Design review of an antibody Fv against ThiS

The target is the thiamine biosynthesis protein ThiS from Chloroflexota: MQIQVVLHAVLREKLPPQARGRAVLTLPEGAALRDVLAQLNLDRHVTCAVNGRVQRDLSTPLRDGDEVHCFRAAGGGCLSL

The starting Fv, numbered sequentially along each chain, is the first reference: VH: QVQLQESGPGLVKPSETLSLTCTVSGFSVSQASIHWVRQAPGKGLEWLGVINYGSPPEYNTPFTSRLTISVDTSKNQFSLKLSSVTAADTAVYYCARESGLALDHWGQGTLVTVSS VL: EIVLTQSPDFQSVTPKEKVTITCRASQSVHRFLHWYQQKPDQSPKLLIKHANQLESGIPSRFSGSGSGTDFTLTINSLEAEDAATYYCQQSDRTELTFGQGTKLEIK

Predicted complex (target, then binder):
């Protein structure tokens, strides 16, 4: 399955500068949000939104074409993705 | 380059508090999760806990009453305190950085001996 | 708590042999199982993350496989420098756990 990922703020440093914080990940069927963190070398405290909804459970299943936004929430998270 | 270095006293008396510092460089402490792991002489690895800046620490269940892990971003330092130590707390203590949910960089470790 | 059980606890091996070490989890850890090498008087070193992903700078004779509860570390054509203790570790849960270790000795 293919997952669209957008990294925000300082997390963009995990990708080459020319990617401008965007990547397409190929993950096995049955992958979960934790697999995105693992593939991009993000730590467990990164906050992610899947298709505009914040998901705190890293076992949240992903589907082909899902869009995942990753950011470090400073005392409240961002809901306006 | 990523570096982690543990420091603290080599000898601690029973019933006292063990205090260690992990000084880090080559990455931002505000964006990292740091784990503490110990290894008693001749034994395996034992996870103690983790801290990420801006979140409460998480501890291995047997240590919840004795263990305090903290971070000081102005000093690039992580700290561990273990209270009421016994000889069973004699070990090499490591700090390690989490990346991609694995522990990709480890300090060299520091031996702490609990003895009268 | 996830218990990781390695096998064997100890193995004496000849250089150039293929070595296989297993790690069995008490519950599924999916692919969040990692392998570390620890040489005498050194800190652990990450070899393989996420069951089968070789860490940068690690020789290609090391490989990993498995998912769920059963995992394998393989060393193809063992070298003398591979004498060490090997640990599996899971990060599927907040509380990390390690296997008890497998010590490899040469000869």
């Amino acid at each position: 399955m293919q997952i669209q990922v957008v990294l925000h703020a300082v997390l963009r440093e995990k990708l080459p500068p020319q990617a401008r914080g965007r990547a397409v990940l190929t993950l096995p069927e049955g992958a979960a949000l934790r697999d995105v963190l693992a593939q991009l070398n993000l730590d467990r405290h990164v906050t992610c939104a899947v298709n505009g909804r914040v998901q705190r459970d890293l076992s949240t299943p992903l589907r082909d074409g899902d869009e995942v936004h990753c950011f470090r929430a400073a005392g409240g998270g961002c809901l306006s993705l | 380059q990523v570096q982690l270095q543990e420091s603290g006293p080599g000898l601690v008396k029973p019933s006292e508090t063990l205090s260690l510092t992990c000084t880090v460089s080559g990455f931002s402490v505000s964006q990292a999760s740091i784990h503490w792991v110990r290894q008693a002489p001749g034994k395996g690895l034992e996870w103690l806990g983790v801290i990420n800046y801006g979140s409460p620490p998480e501890y291995n269940t047997p240590f919840t009453s004795r263990l305090t892990i903290s971070v000081d971003t102005s000093k690039n330092q992580f700290s561990l305190k273990l209270s009421s130590v016994t000889a069973a707390d004699t070990a090499v203590y490591y700090c390690a950085r989490e990346s991609g949910l694995a522990l990709d960089h480890w300090g060299q470790g520091t031996l702490v001996t609990v003895s009268s | 708590e996830i218990v990781l059980t390695q096998s064997p606890d100890f193995q004496s091996v000849t250089p150039k042999e293929k070595v296989t070490i297993t790690c069995r989890a008490s519950q599924s850890v999916h692919r969040f199982l990692h392998w570390y090498q620890q040489k005498p008087d050194q800190s652990p070193k990450l070899l393989i993350k996420h069951a089968n992903q070789l860490e940068s700078g690690i020789p290609s004779r090391f490989s990993g496989s498995g998912s769920g509860t059963d995992f394998t570390l393989t060393i193809n054509s063992l070298e003398a420098e591979d004498a060490a203790t090997y640990y599996c570790q899971q990060s599927d849960r907040t509380e990390l756990t390690f296997g008890q270790g497998t010590k490899l000795e040469i000869k």

Nothing here was measured at the bench; every structure and outcome is a computed prediction.

Design 1 changes S to D at heavy-chain positions 33 and 99, and the predicted effect on binding is strongly unfavorable. In the reference, heavy-chain S33 rests against target D43 and hydrogen-bonds to target H45, while heavy-chain S99 bonds to the backbone of target N41. The variant cannot be placed reliably. Repulsion from target D43 is plausible, but neither edit is isolated.

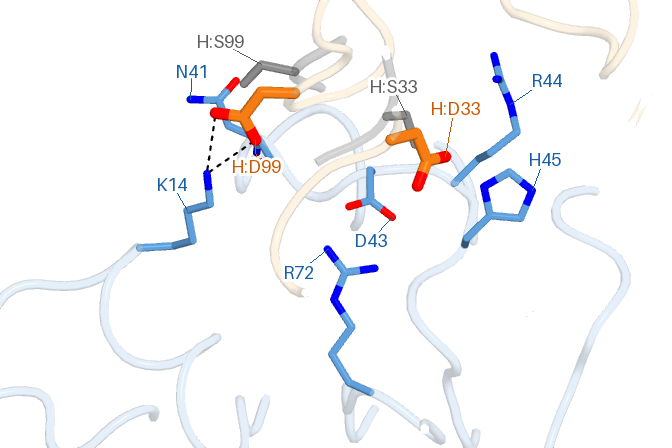
S to D at heavy-chain positions 33 and 99 near target N41, D43 and H45, with old side chains gray, new ones orange and target residues blue. In every panel, a dashed line is a polar contact in that particular model; some don't hold up in repeat predictions, and the text doesn't count them.

Design 2 combines heavy-chain S to H at position 33, H to Y at 35 and E to W at 98, a major setback for predicted binding. Heavy-chain E98 in the reference forms a salt bridge with target R44 and hydrogen-bonds to its backbone. No dependable complex emerges, perhaps because three larger side chains crowd this loop while the acid is removed.

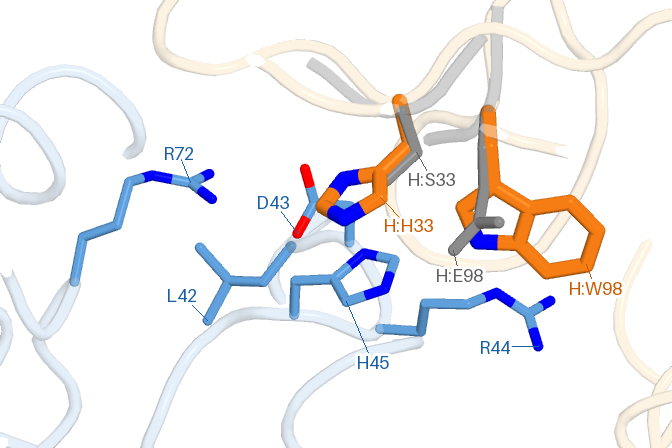
Heavy-chain S to H at 33 and E to W at 98, overlaid on the reference pose near target D43, R44 and H45.

Design 3 changes E to D at heavy-chain position 98, with a large computed gain in complex formation, and becomes the reference. The shorter acid keeps its contacts with target D43 and R44 and the backbone hydrogen bond, although this model lacks the salt bridge. Heavy-chain V50 now meets target R44 too, suggesting that the loop can settle closer.

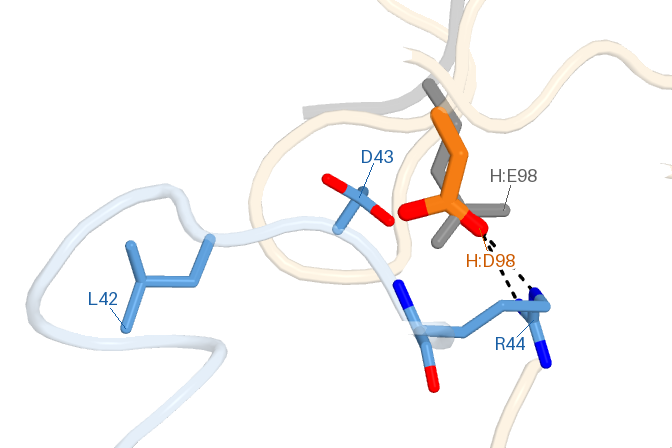
E to D at heavy-chain position 98 beside target L42, D43 and R44.

Design 4, with heavy-chain H to F at position 35 and N to S at 52, is predicted to bind better, and both edits carry forward. The partners are unchanged: position 35 lies against target R44 and position 52 against target H45. Phenylalanine may support the arginine better, or serine may leave the histidine more room; the two cannot be separated.

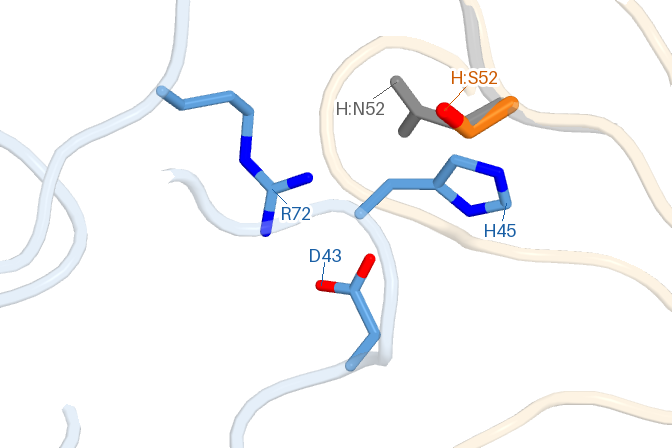
N to S at heavy-chain position 52 with target D43, H45 and R72.

Design 5 changes D back to E at heavy-chain position 98, and modelled binding deteriorates. Both acids here have the salt bridge and backbone hydrogen bond to target R44, but glutamate loses contact with target D43. New hydrogen bonds elsewhere do not compensate. Together with design 3, this suggests that length matters even at equal charge, so aspartate stays.

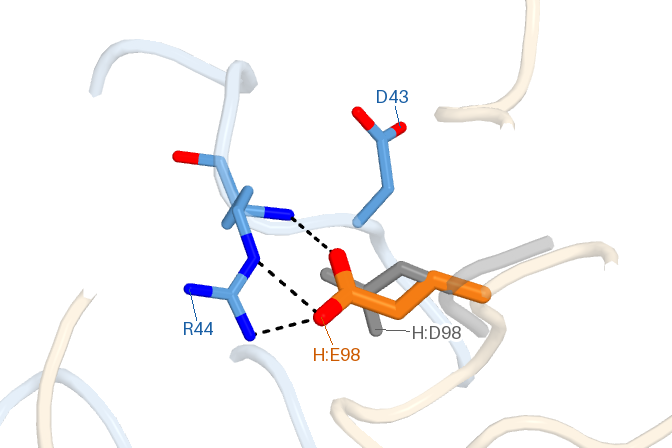
D to E at heavy-chain position 98 beside target D43 and R44.

Design 6 changes S to W at light-chain position 91, and the prediction suggests much poorer binding. The serine's backbone hydrogen bond to target R34 gives way to tryptophan contact with target R44. Light-chain D92 also loses its backbone bond to target R34, and heavy-chain D98 its packing against target R44. Despite new polar contacts elsewhere, the bulky ring appears to disturb how both arginines are held.

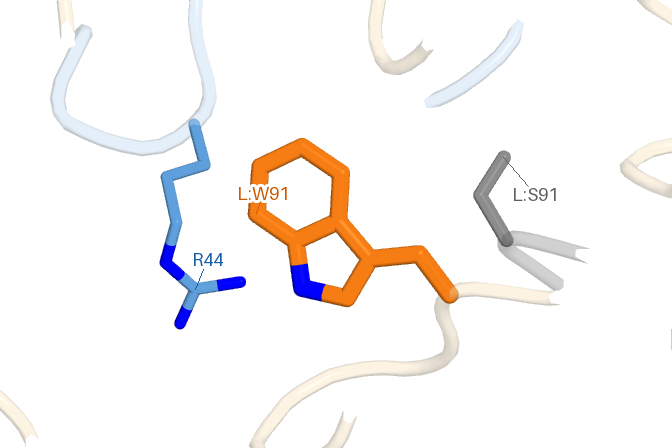
S to W at light-chain position 91 beside target R44.

Design 7 makes heavy-chain S to H at position 99 and L to Y at 101, plus light-chain K to H at 49; the computed effect is highly unfavorable. In the reference, heavy-chain L101 contacts target R34, L37 and R44, and light-chain K49 hydrogen-bonds to target N41. Crowding or loss of that bond could be responsible, but the variant's placement is too uncertain to tell.

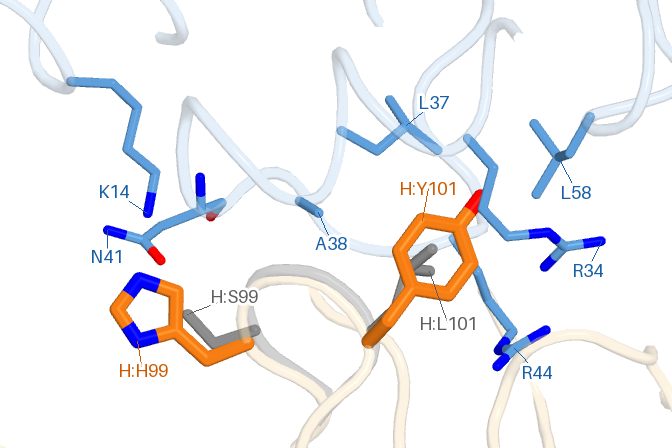
Heavy-chain S to H at 99 and L to Y at 101, overlaid on the reference pose near target R34, L37, N41 and R44.

Design 8 introduces heavy-chain F to Q at position 35 with light-chain F to Q at 32 and K to N at 49, a severe setback for expected binding. Polar amides replace the rings that cover target R44, R34 and D35, and a shorter side chain replaces the partner of target N41. With no trustworthy complex, lost packing is only a possible explanation.

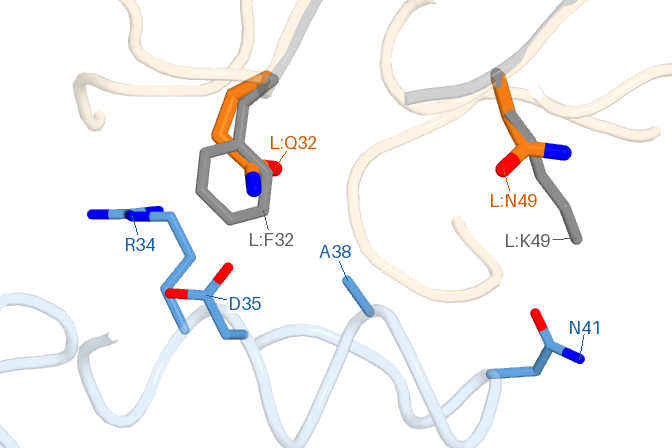
Light-chain F to Q at 32 and K to N at 49, overlaid on the reference pose near target R34, D35 and N41.

Design 9 changes only F to K at light-chain position 32, with a large predicted loss in complex formation. The phenylalanine lies against target R34 and D35, whereas the lysine variant finds no well-defined binding mode. Although target D35 is acidic, a positive charge beside target R34 seems a poor substitute for a nonpolar surface.

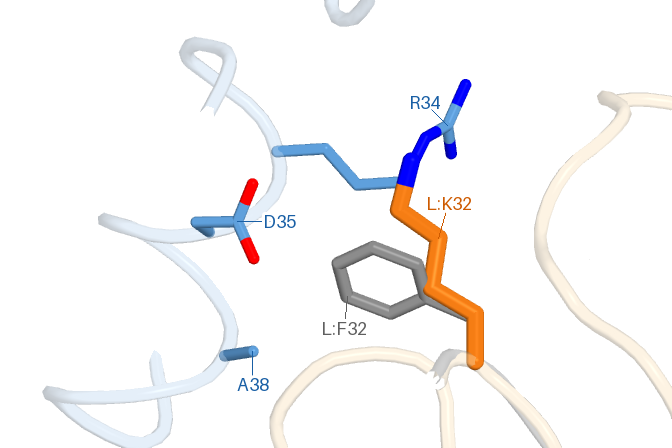
F to K at light-chain position 32, overlaid on the reference pose near target R34, D35 and A38.

Design 10, with heavy-chain Q to E at position 31 and S to R at 33, is predicted to bind far worse. In the reference, heavy-chain Q31 contacts target V10 and R72, and heavy-chain S33 hydrogen-bonds to target D43 and H45. The new contacts are unresolved, but arginine may be too large for the serine's place.

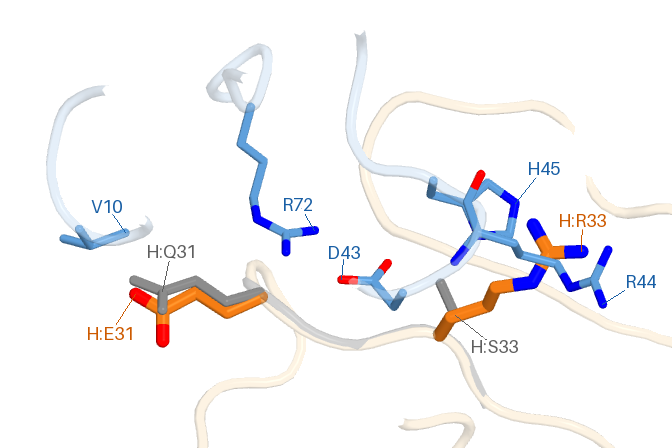
Heavy-chain Q to E at 31 and S to R at 33, overlaid on the reference pose near target V10, D43, H45 and R72.

Design 11 changes heavy-chain F to E at position 35 and G to I at 100, and computed binding deteriorates sharply. Heavy-chain F35 normally supports target R44, while heavy-chain G100 bonds backbone to backbone with target L42. No reliable arrangement results. Isoleucine may block that close approach, and offering the arginine another acid does not rescue the pair.

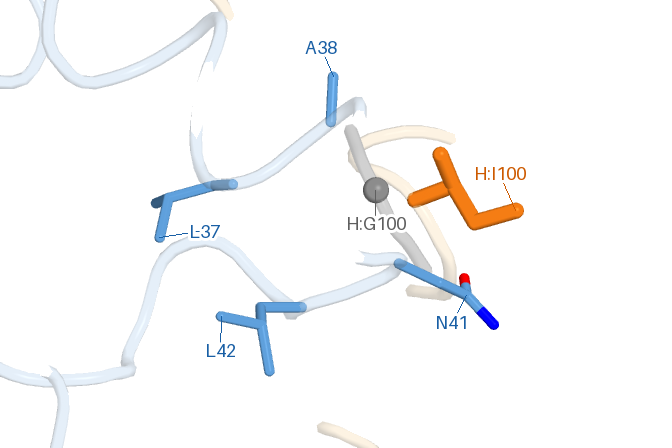
G to I at heavy-chain position 100 with target L37, A38, N41 and L42.

Design 12 changes I to L at heavy-chain position 51, and modelling suggests much poorer binding. Either residue only grazes target H45. Heavy-chain D98 loses its packing against target R44, while hydrogen bonds to target R72 and H45 appear elsewhere. These contacts do not explain so large a drop.

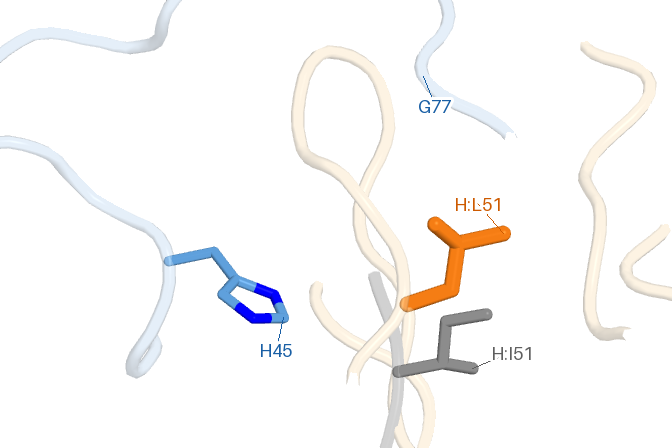
I to L at heavy-chain position 51 with target H45 and G77.

Design 13 makes heavy-chain S to L at position 33 and S to F at 99, which is very unfavorable for predicted binding. Leucine cannot make the serine's side-chain hydrogen bonds to target D43 and H45, and phenylalanine adds bulk near target N41 and L42. Either could explain why the model settles on no clear complex.

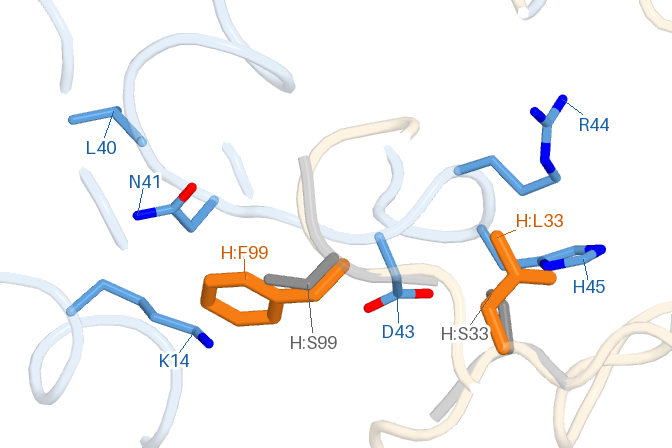
Heavy-chain S to L at 33 and S to F at 99, overlaid on the reference pose near target N41, D43 and H45.

Design 14 pairs G to S at heavy-chain position 100 with F to R at light-chain position 32, a large setback for modelled binding. It alters the glycine bonded to target L42 and puts a positive charge where the ring meets target R34. Its geometry is uncertain, but design 9 suggests that the arginine alone could do the damage.

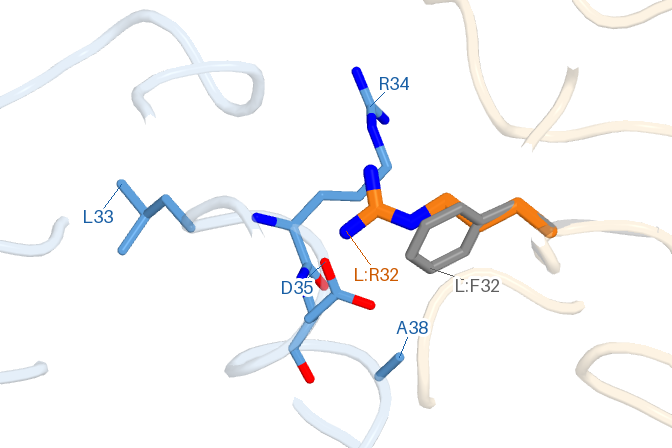
F to R at light-chain position 32, overlaid on the reference pose near target R34, D35 and A38.

Design 15 combines heavy-chain S to N at position 55 and E to S at 58 with light-chain F to M at 32. The prediction is a gain in complex formation, and all three edits enter the reference. Heavy-chain N55 meets target H45 more fully than serine does, while position 58 loses its marginal contact there. The flexible, nonpolar methionine keeps target R34 and trades D35 for A38. Light-chain H30 also reaches target R34, although light-chain D92 loses its backbone bond to it and heavy-chain D98 its packing against target R44. Those two contacts thus seem dispensable, but no single edit can claim the gain.

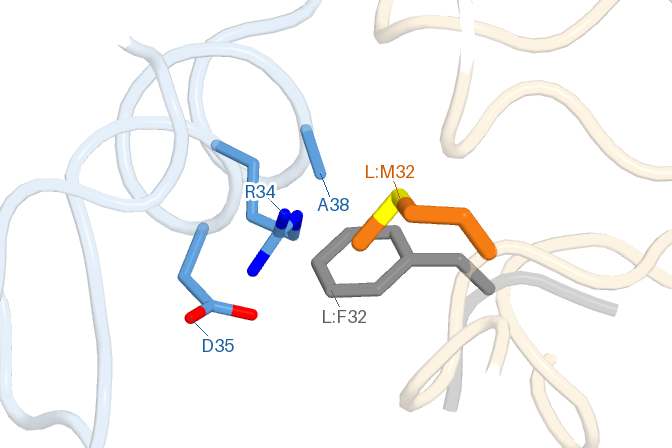
F to M at light-chain position 32 beside target R34, D35 and A38.

Design 16, with light-chain H to D at position 30 and D to Y at 92, is expected to bind far worse. Both original residues hold target R34, the histidine by packing and the aspartate by a salt bridge. The variant has no credible docked structure, which suggests that an acid at position 30 cannot stand in for that arrangement.

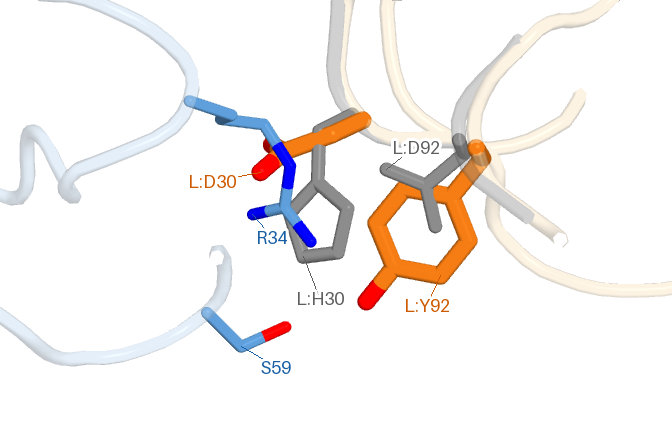
Light-chain H to D at 30 and D to Y at 92, overlaid on the reference pose near target R34 and S59.

Design 17 changes Q to E at heavy-chain position 31 alone, and predicted binding remains comparable, so the reference keeps glutamine. Glutamate retains contact with target V10 and the backbone bond to target R72, but the hydrogen bond to target E13 becomes a close pairing of like charges. Heavy-chain D98 regains packing against target R44. This tolerance points to the arginine as the likelier problem in design 10.

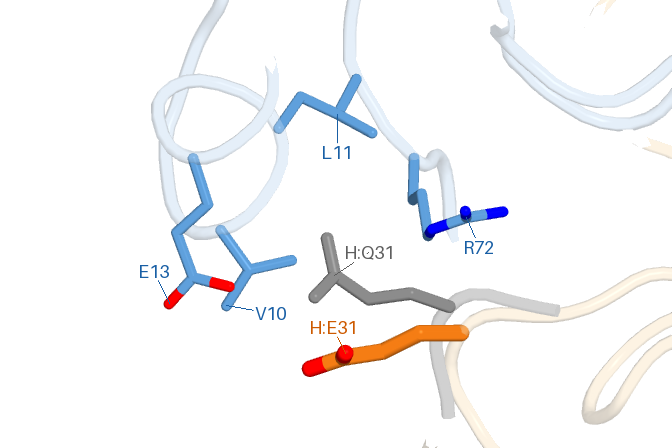
Q to E at heavy-chain position 31 with target V10, E13 and R72.

Design 18 changes heavy-chain D to W at position 98, S to T at 99 and G to V at 100, and the calculation suggests much poorer binding. The Fv adopts a different pose, with the tryptophan at target K14, L15 and P16 and the valine at target K14 and N41. These contacts apparently cannot replace the bonds to target L42 and R44.

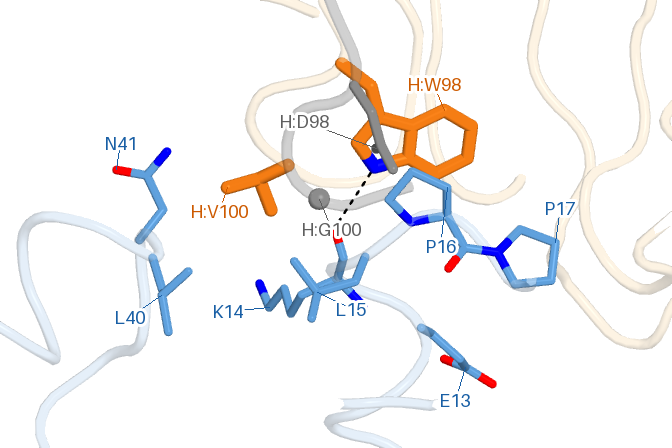
Heavy-chain D to W at 98 and G to V at 100 near target K14, L15, P16 and N41, with the reference overlaid on the new pose.

The best overall is design 15, which carries the edits of designs 3 and 4 and is predicted to bind far better than the start: VH: QVQLQESGPGLVKPSETLSLTCTVSGFSVSQASIFWVRQAPGKGLEWLGVISYGNPPSYNTPFTSRLTISVDTSKNQFSLKLSSVTAADTAVYYCARDSGLALDHWGQGTLVTVSS VL: EIVLTQSPDFQSVTPKEKVTITCRASQSVHRMLHWYQQKPDQSPKLLIKHANQLESGIPSRFSGSGSGTDFTLTINSLEAEDAATYYCQQSDRTELTFGQGTKLEIK

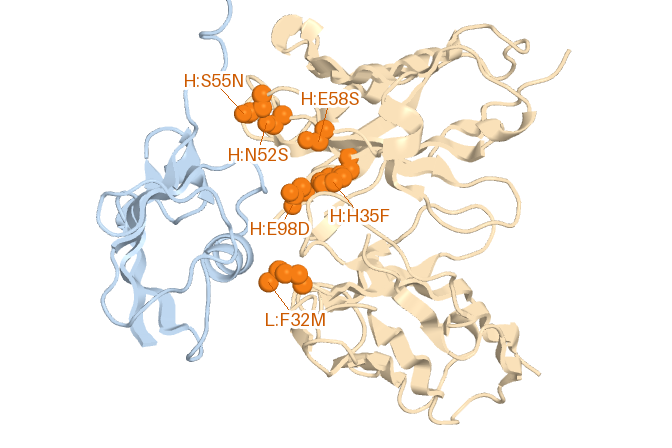
The whole final complex, with the target pale blue, the binder pale orange and side chains that differ from the start as orange spheres.

The predictions favor a close fit to the target loop from N41 to H45. On the heavy chain, the clearest preference is aspartate over glutamate at position 98, facing target D43 and R44. Evidence from combined edits supports a small, polar S33 for target D43 and H45, G100 for the backbone of target L42, nonpolar F35 and L101 around target R44, and compact, polar S52 and N55 at target H45. Heavy-chain position 31 accepts glutamine or glutamate, while I51 is best left alone.

On the light chain, the predictions favor a nonpolar residue at position 32, H30 and acidic D92 around target R34, and K49 reaching target N41. They disfavor positive charge at light-chain position 32, tryptophan at light-chain position 91, and combinations that add bulk or charge at heavy-chain positions 33 and 99 to 101.